Engineer: The target is a RES domain-containing protein from Chitinophaga.

Target sequence: MLVYRIVHKKYAGQLYASGFSGRFNSEGKKVIYTAGSIALGMLENLVHRNGAGFNEDFRIMVIYVPDTLEVLYIQKQDLPKRWNIDHDYTLTQPLGDRWYDEGRYPVLKAPSAVVPQEYNYILNIQHTLFKEIKLVDTLPFFADKRIDDIITHYKK

Starting minibinder: HMEFTMQDLLRVFQRLIAKAFALEPGSPEYDQTLMDIKEVFAGLADANDDGQVGGVIRFDEERQERLDRAAERAAQ

Folding the sequences together gives this model.
């Protein structure tokens, strides 16, 4: 399957993990967050980064995850109520940390905090099977003035 | 009028993005597709801001008409 990540062009050339904390990981875990569609990735970028991913310096990473890789699936029903309130990761970080530390599954499939009917795919770059996950393309972001006008609208 | 959930609009948005990648930049069809992307994305963002994340989203009639047109073009 294909998954997508929008990043600044200087980071788009390789599958790199910073180790910064996220909704499903504590600080120091080497993971890459991806979206199940380009549209989901764009919407999540707008909500979390005030449209910072909508300029010519950004790229859409197209990442191939072989269907043979095992995926740990966190269903919406397995999450506590209010799991997706902004900046409160205390409800979700323990689940992701357990997935990462157990090291059984290279991929965590979790509901999007923005559109919970859609999914993020979180990749453990230190898993032995991560070598099968490939960056297969890097697409330009839409560098059009009308899309830039959307960014200006949401900054106000 | 079409009925849109957040997921429905996200899927329309994805179709419009794919269409834009297939079109010649600066063509009339490309320009219309970018306008449709803007309309659908603004609808998604406003629905999120208004807390309309479950079920069918309520838009005013003029906006609903523009979203219907964008969704129809996304299917072409």
């Amino acid at each position: 399957m294909l998954v997508y990540r929008i990043v600044h062009k200087k980071y788009a050339g390789q599958l790199y993990a910073s180790g910064f904390s996220g909704r499903f990981n504590s600080e120091g875990k080497k993971v890459i967050y991806t979206a199940g569609s380009i549209a989901l990735g764009m919407l999540e970028n707008l909500v979390h980064r005030n449209g910072a991913g909508f300029n010519e310096d950004f790229r859409i990473m197209v990442i191939y995850v072989p269907d043979t890789l095992e995926v740990l699936y966190i269903q919406k029903q397995d999450l506590p109520k209010r799991w997706n309130i902004d900046h409160d990761y205390t409800l979700t970080q323990p689940l992701g940390d357990r997935w990462y530390d157990e090291g059984r599954y290279p991929v965590l499939k979790a509901p999007s905090a923005v559109v919970p009917q859609e999914y993020n795919y979180i990749l453990n770059i230190q898993h032995t099977l991560f070598k099968e996950i490939k960056l297969v393309d890097t697409l330009p972001f839409f560098a059009d003035k009308r899309i830039d006008d959307i960014i200006t609208h949401y900054k106000k | 009028h079409m009925e849109f959930t957040m997921q429905d609009l996200l899927r329309v948005f994805q179709r419009l993005i794919a269409k834009a990648f297939a079109l010649e930049p600066g063509s009339p069809e490309y320009d219309q597709t970018l306008m449709d992307i803007k309309e659908v994305f603004a609808g998604l963002a406003d629905a999120n801001d208004d807390g309309q994340v479950g079920g069918v989203i309520r838009f005013d009639e003029e906006r609903q008409e523009r979203l219907d047109r964008a969704a129809e073009r996304a299917a072409q």

Analyst: Every structure and binding outcome here is predicted from modelled complexes rather than measured.

Engineer: Gln14, in the binder's first helix, hydrogen-bonds to the backbone of target Ile38 and Ala39. Would Q14V make the binder better?

Analyst: Probably not; it looks worse, with no reliable placement on the target. Valine's side chain cannot make those hydrogen bonds, which may explain the loss.

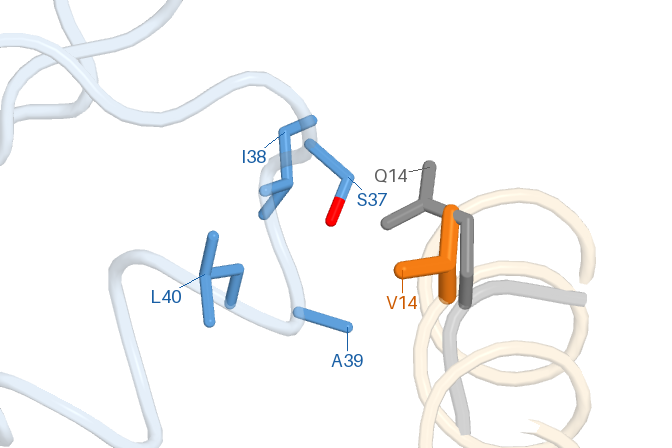
Q14V overlaid on the earlier pose near target Ile38 and Ala39, with the old side chain gray, the new orange and target residues blue. In every panel, a dashed line is a polar contact in that particular model; the discussion ignores those that don't recur across predictions.

Engineer: Binder Arg11, in the same helix, only grazes target Glu118. How does binding shift, if at all, with R11Y?

Analyst: Predicted binding shifts downward, and the pose becomes uncertain. Losing a positive charge near the glutamate may matter.

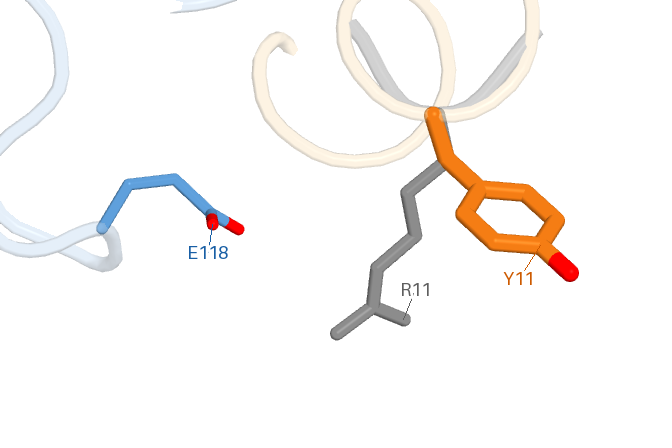
R11Y overlaid on the earlier pose beside target Glu118.

Engineer: Binder Ile17 rests against target Ile38, Ala39, Met42 and Phe142, while Met35, in the binder's second helix, brushes target Arg146. What's the likely effect of I17F/M35Q?

Analyst: Likely a loss in binding, with no dependable pose. Phenylalanine may crowd the isoleucine's site, but either edit could be responsible.

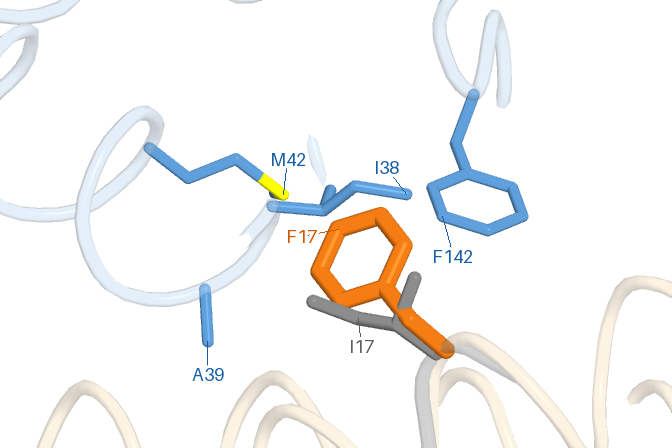
I17F overlaid on the earlier pose among target Ile38, Ala39, Met42 and Phe142.

Engineer: Binder Gln14 has those backbone bonds, and second-helix Ala45 touches target Tyr154. If we swap in Q14D/A45L, does the binder hold on any differently?

Analyst: Yes, it is predicted to hold better and becomes the running best. Asp14 keeps both bonds, and Leu45 still meets the tyrosine. Target Ile38 and Ala39 begin a helix, where exposed backbone NH groups generally welcome a negative charge, and leucine offers more nonpolar surface. Either could contribute.

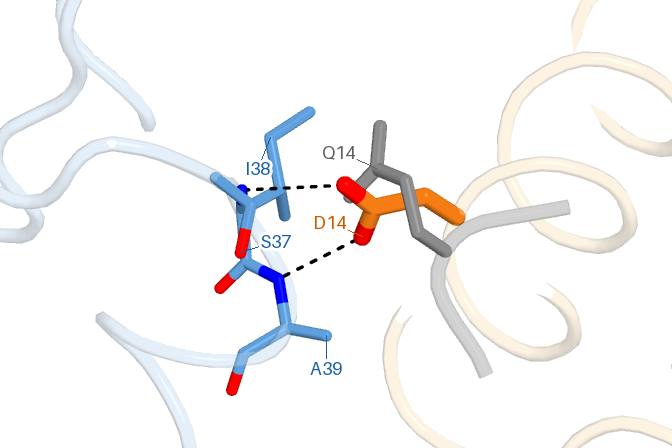
Q14D beside target Ser37, Ile38 and Ala39.

Engineer: Binder Met35 now has no consistent target contact. How does M35D compare with the running best in affinity?

Analyst: It is predicted to outperform it by a wide margin and is carried forward. Asp35 forms a salt bridge with target Arg146, which also gains contacts with binder Asp31 and Lys38. Charge pairing may help, though removing methionine could matter as much.

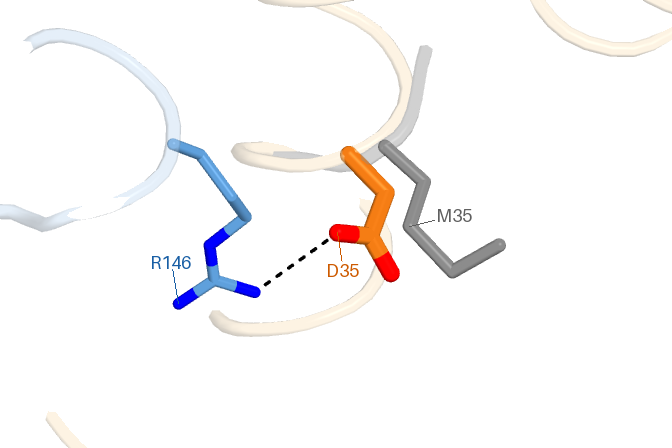
M35D beside target Arg146.

Engineer: Binder Phe13, in the first helix, lies against target Ala39 and Met42. Would F13Y improve the binder?

Analyst: Probably not; it looks far worse and has no convincing pose. This nonpolar spot may lack room for an added hydroxyl.

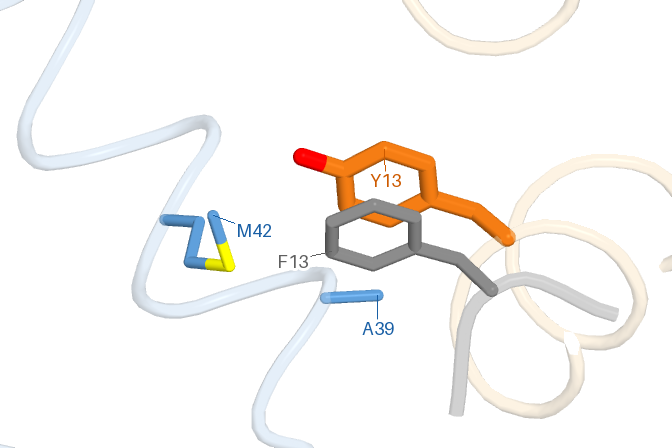
F13Y beside target Ala39 and Met42.

Engineer: In the binder's first helix, Gln7 hydrogen-bonds to target Glu118 and the Gln117 backbone, while Leu10 touches target Ala39, Val115 and Glu118. Does Q7H/L10I shift binding?

Analyst: It shifts downward in the prediction. His7 keeps target Glu118 but loses Gln117, and Ile10 loses target Val115. The original side chains may reach this loop better, though the two effects cannot be separated.

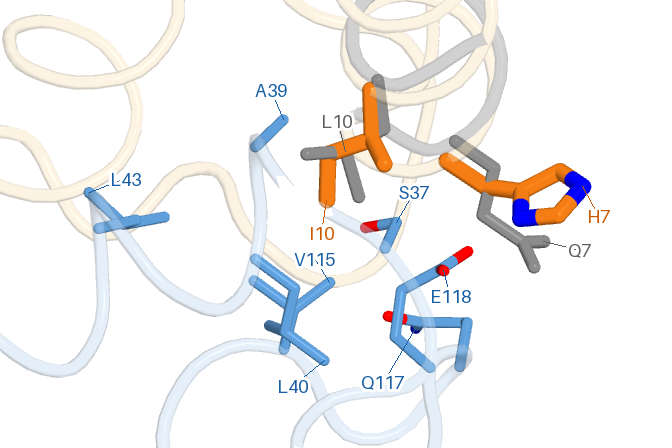
Q7H/L10I near target Ala39, Val115, Gln117 and Glu118.

Engineer: Back at binder Phe13, against target Ala39 and Met42, what should we expect from F13A?

Analyst: Likely a gain in binding, making this the running best. Ala13 hardly reaches target Ala39, but binder Leu10 picks up target Leu40, and binder Ile17 picks up target Ala39 and Met42. Removing the ring may let its neighbours settle closer.

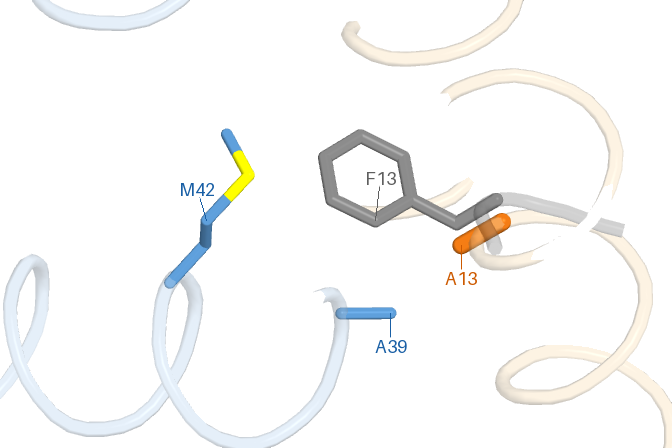
F13A beside target Ala39 and Met42.

Engineer: Binder Asp14 hydrogen-bonds to target Ser37 and the Ala39 backbone. With D14L swapped in, is the hold any different?

Analyst: Yes, it is predicted to lose much of its hold, and no clear pose emerges. Like valine, leucine presumably leaves the target's helix end without a polar partner.

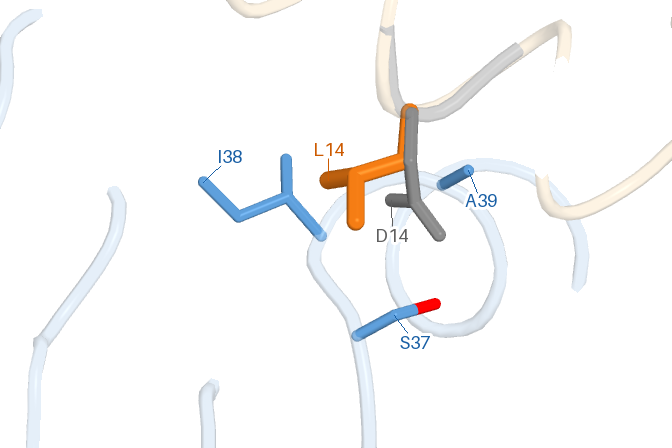
D14L overlaid on the earlier pose near target Ser37, Ile38 and Ala39.

Engineer: Binder Asp46, in the second helix, just skims target Tyr154. How does D46L compare with the running best?

Analyst: Its predicted affinity is higher, so the edit stays. Leu46 and binder Ala42 both now lie against Tyr154, whose ring plausibly prefers a nonpolar neighbour here.

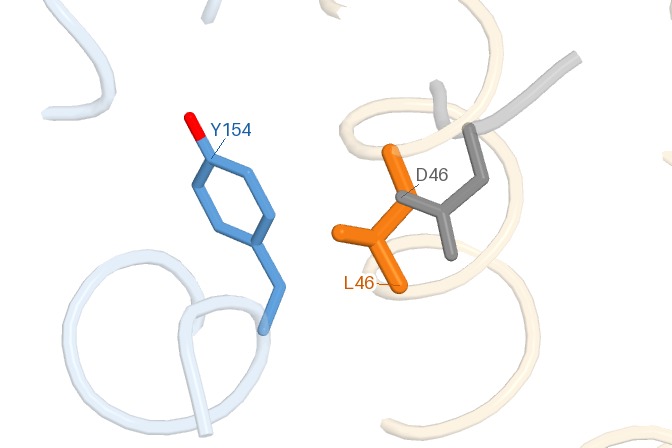
D46L beside target Tyr154.

Engineer: Binder Asp14 bonds to target Ser37, Ile38 and Ala39, and binder Asp35 pairs with target Arg146. Would D14A/D35S be an improvement?

Analyst: Probably not; it looks far worse, without a trustworthy pose. Losing the Asp14 hydrogen bonds would fit the other nonpolar edits there, but D35S may contribute.

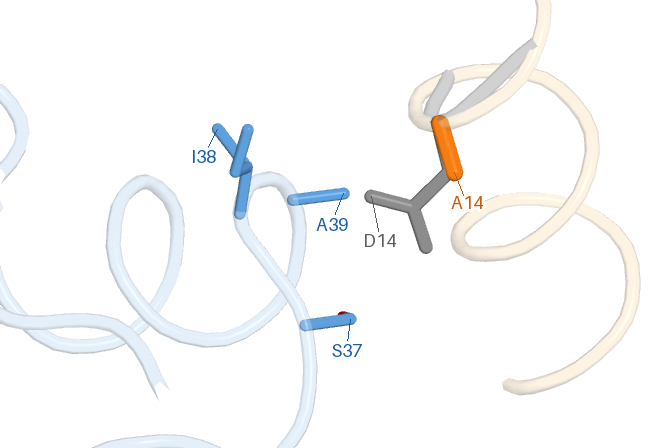
D14A overlaid on the earlier pose near target Ser37, Ile38 and Ala39.

Engineer: Binder Met6, early in the first helix, contacts target Val115. Which way, if any, does M6L move binding?

Analyst: Predicted binding hardly moves, so Met6 stays. Leucine makes the same contact, suggesting that either nonpolar side chain serves.

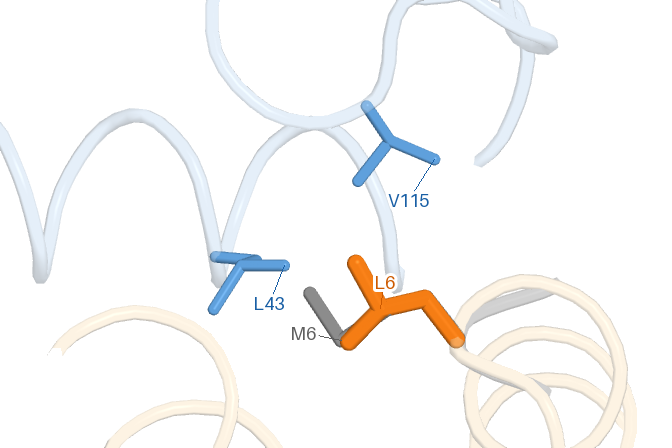
M6L near target Leu43 and Val115.

Engineer: Binder Asp35 leans on target Arg146 and forms a salt bridge with it. What's the likely effect of D35P?

Analyst: Likely no real change, and Asp35 stays. Proline loses the bridge and scarcely reaches the arginine. The bridge therefore seems dispensable, and the earlier gain may owe more to removing methionine.

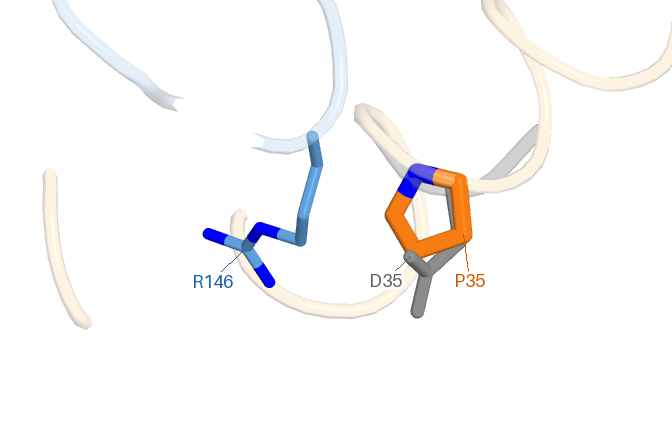
D35P beside target Arg146.

Engineer: Binder Leu10 nestles among target Ala39, Leu40, Leu43, Val115 and Glu118. Asp49, in the binder's second helix, hydrogen-bonds to target Tyr154. Does L10Y/D49M hold on any differently?

Analyst: Yes, its modelled hold is far weaker. Tyr10 gains a hydrogen bond to target Ser37 but loses Leu43 and Val115, while binder Met6 and Gln7 lose loop contacts. Met49 touches the target tyrosine without a hydrogen bond. The bulky new ring may push the first helix away, though either edit could hurt.

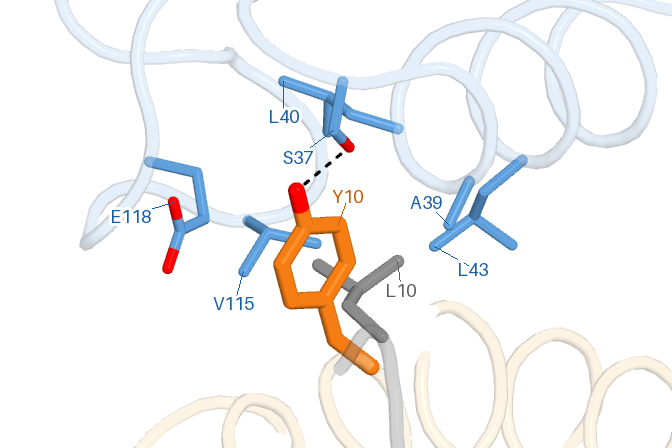
L10Y among target Ser37, Ala39, Leu40, Leu43, Val115 and Glu118.

Engineer: Binder Ala20, in the first helix, sits against target Phe142. How does A20V compare with the running best?

Analyst: It falls short in predicted affinity. Valine keeps that contact and others appear, but binder Leu10 loses target Leu43 and Val115, and binder Arg11 loses its bond to target Ser37. The added bulk may tilt the helix.

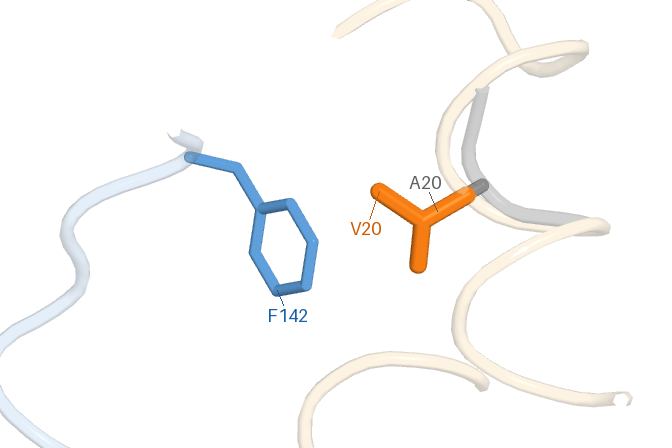
A20V beside target Phe142.

Engineer: Binder Ile37, in the second helix, touches target Ile147. Would I37F make the binder better?

Analyst: Probably not; it looks unchanged, so Ile37 stays. The ring additionally reaches target Met42 and Ile150, and the contacts don't explain why this brings no gain.

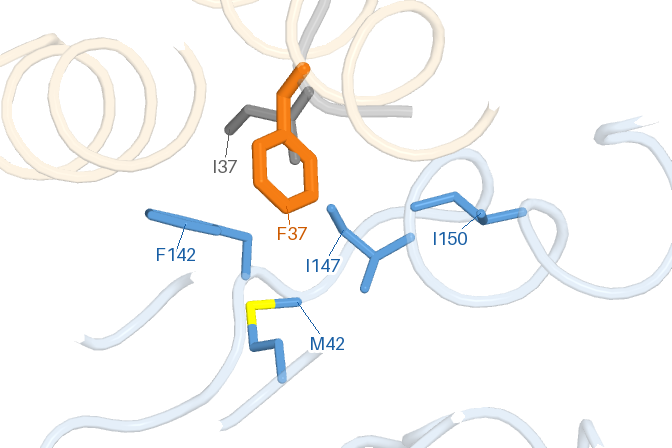
I37F among target Met42, Phe142, Ile147 and Ile150.

Engineer: Which design is best overall?

Analyst: The one carrying F13A/Q14D/M35D/A45L/D46L, predicted to bind far better than the start, with a confidently modelled interface.

Its sequence: HMEFTMQDLLRVADRLIAKAFALEPGSPEYDQTLDDIKEVFAGLLLANDDGQVGGVIRFDEERQERLDRAAERAAQ

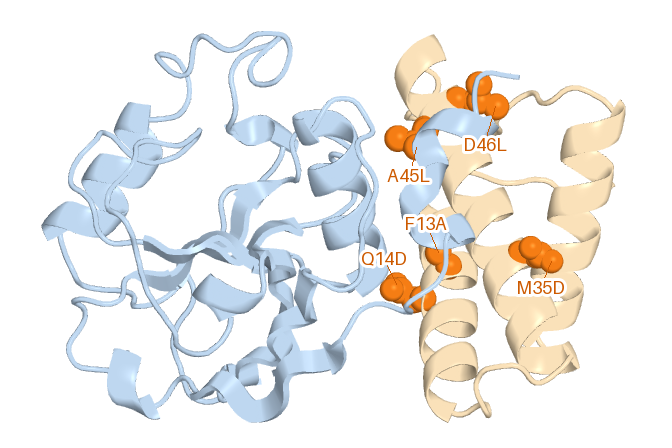
The final complex, with the target pale blue, the binder pale orange and side chains that differ from the start as orange spheres.

Engineer: What does this target want from a binder?

Analyst: On the binder's first helix, the predictions favor a hydrogen-bond acceptor such as aspartate at position 14, facing target Ser37, Ile38 and Ala39. Around it they favor small residues at 13 and 20, with Leu10 and Ile17 supplying nonpolar contact and Gln7 and Arg11 meeting target Glu118.

On the second helix, they favor aspartate or proline over methionine at 35, near target Arg146, and leucine at 46, alongside Leu45, against target Tyr154. Binder Phe41 covers target Met42, Leu43 and Leu46, although no variant tests it.

They disfavor nonpolar residues at binder position 14, tyrosine at 11 or 13 and valine at 20. Aromatic rings at 10 and 17 also look risky, though that evidence comes only from paired edits.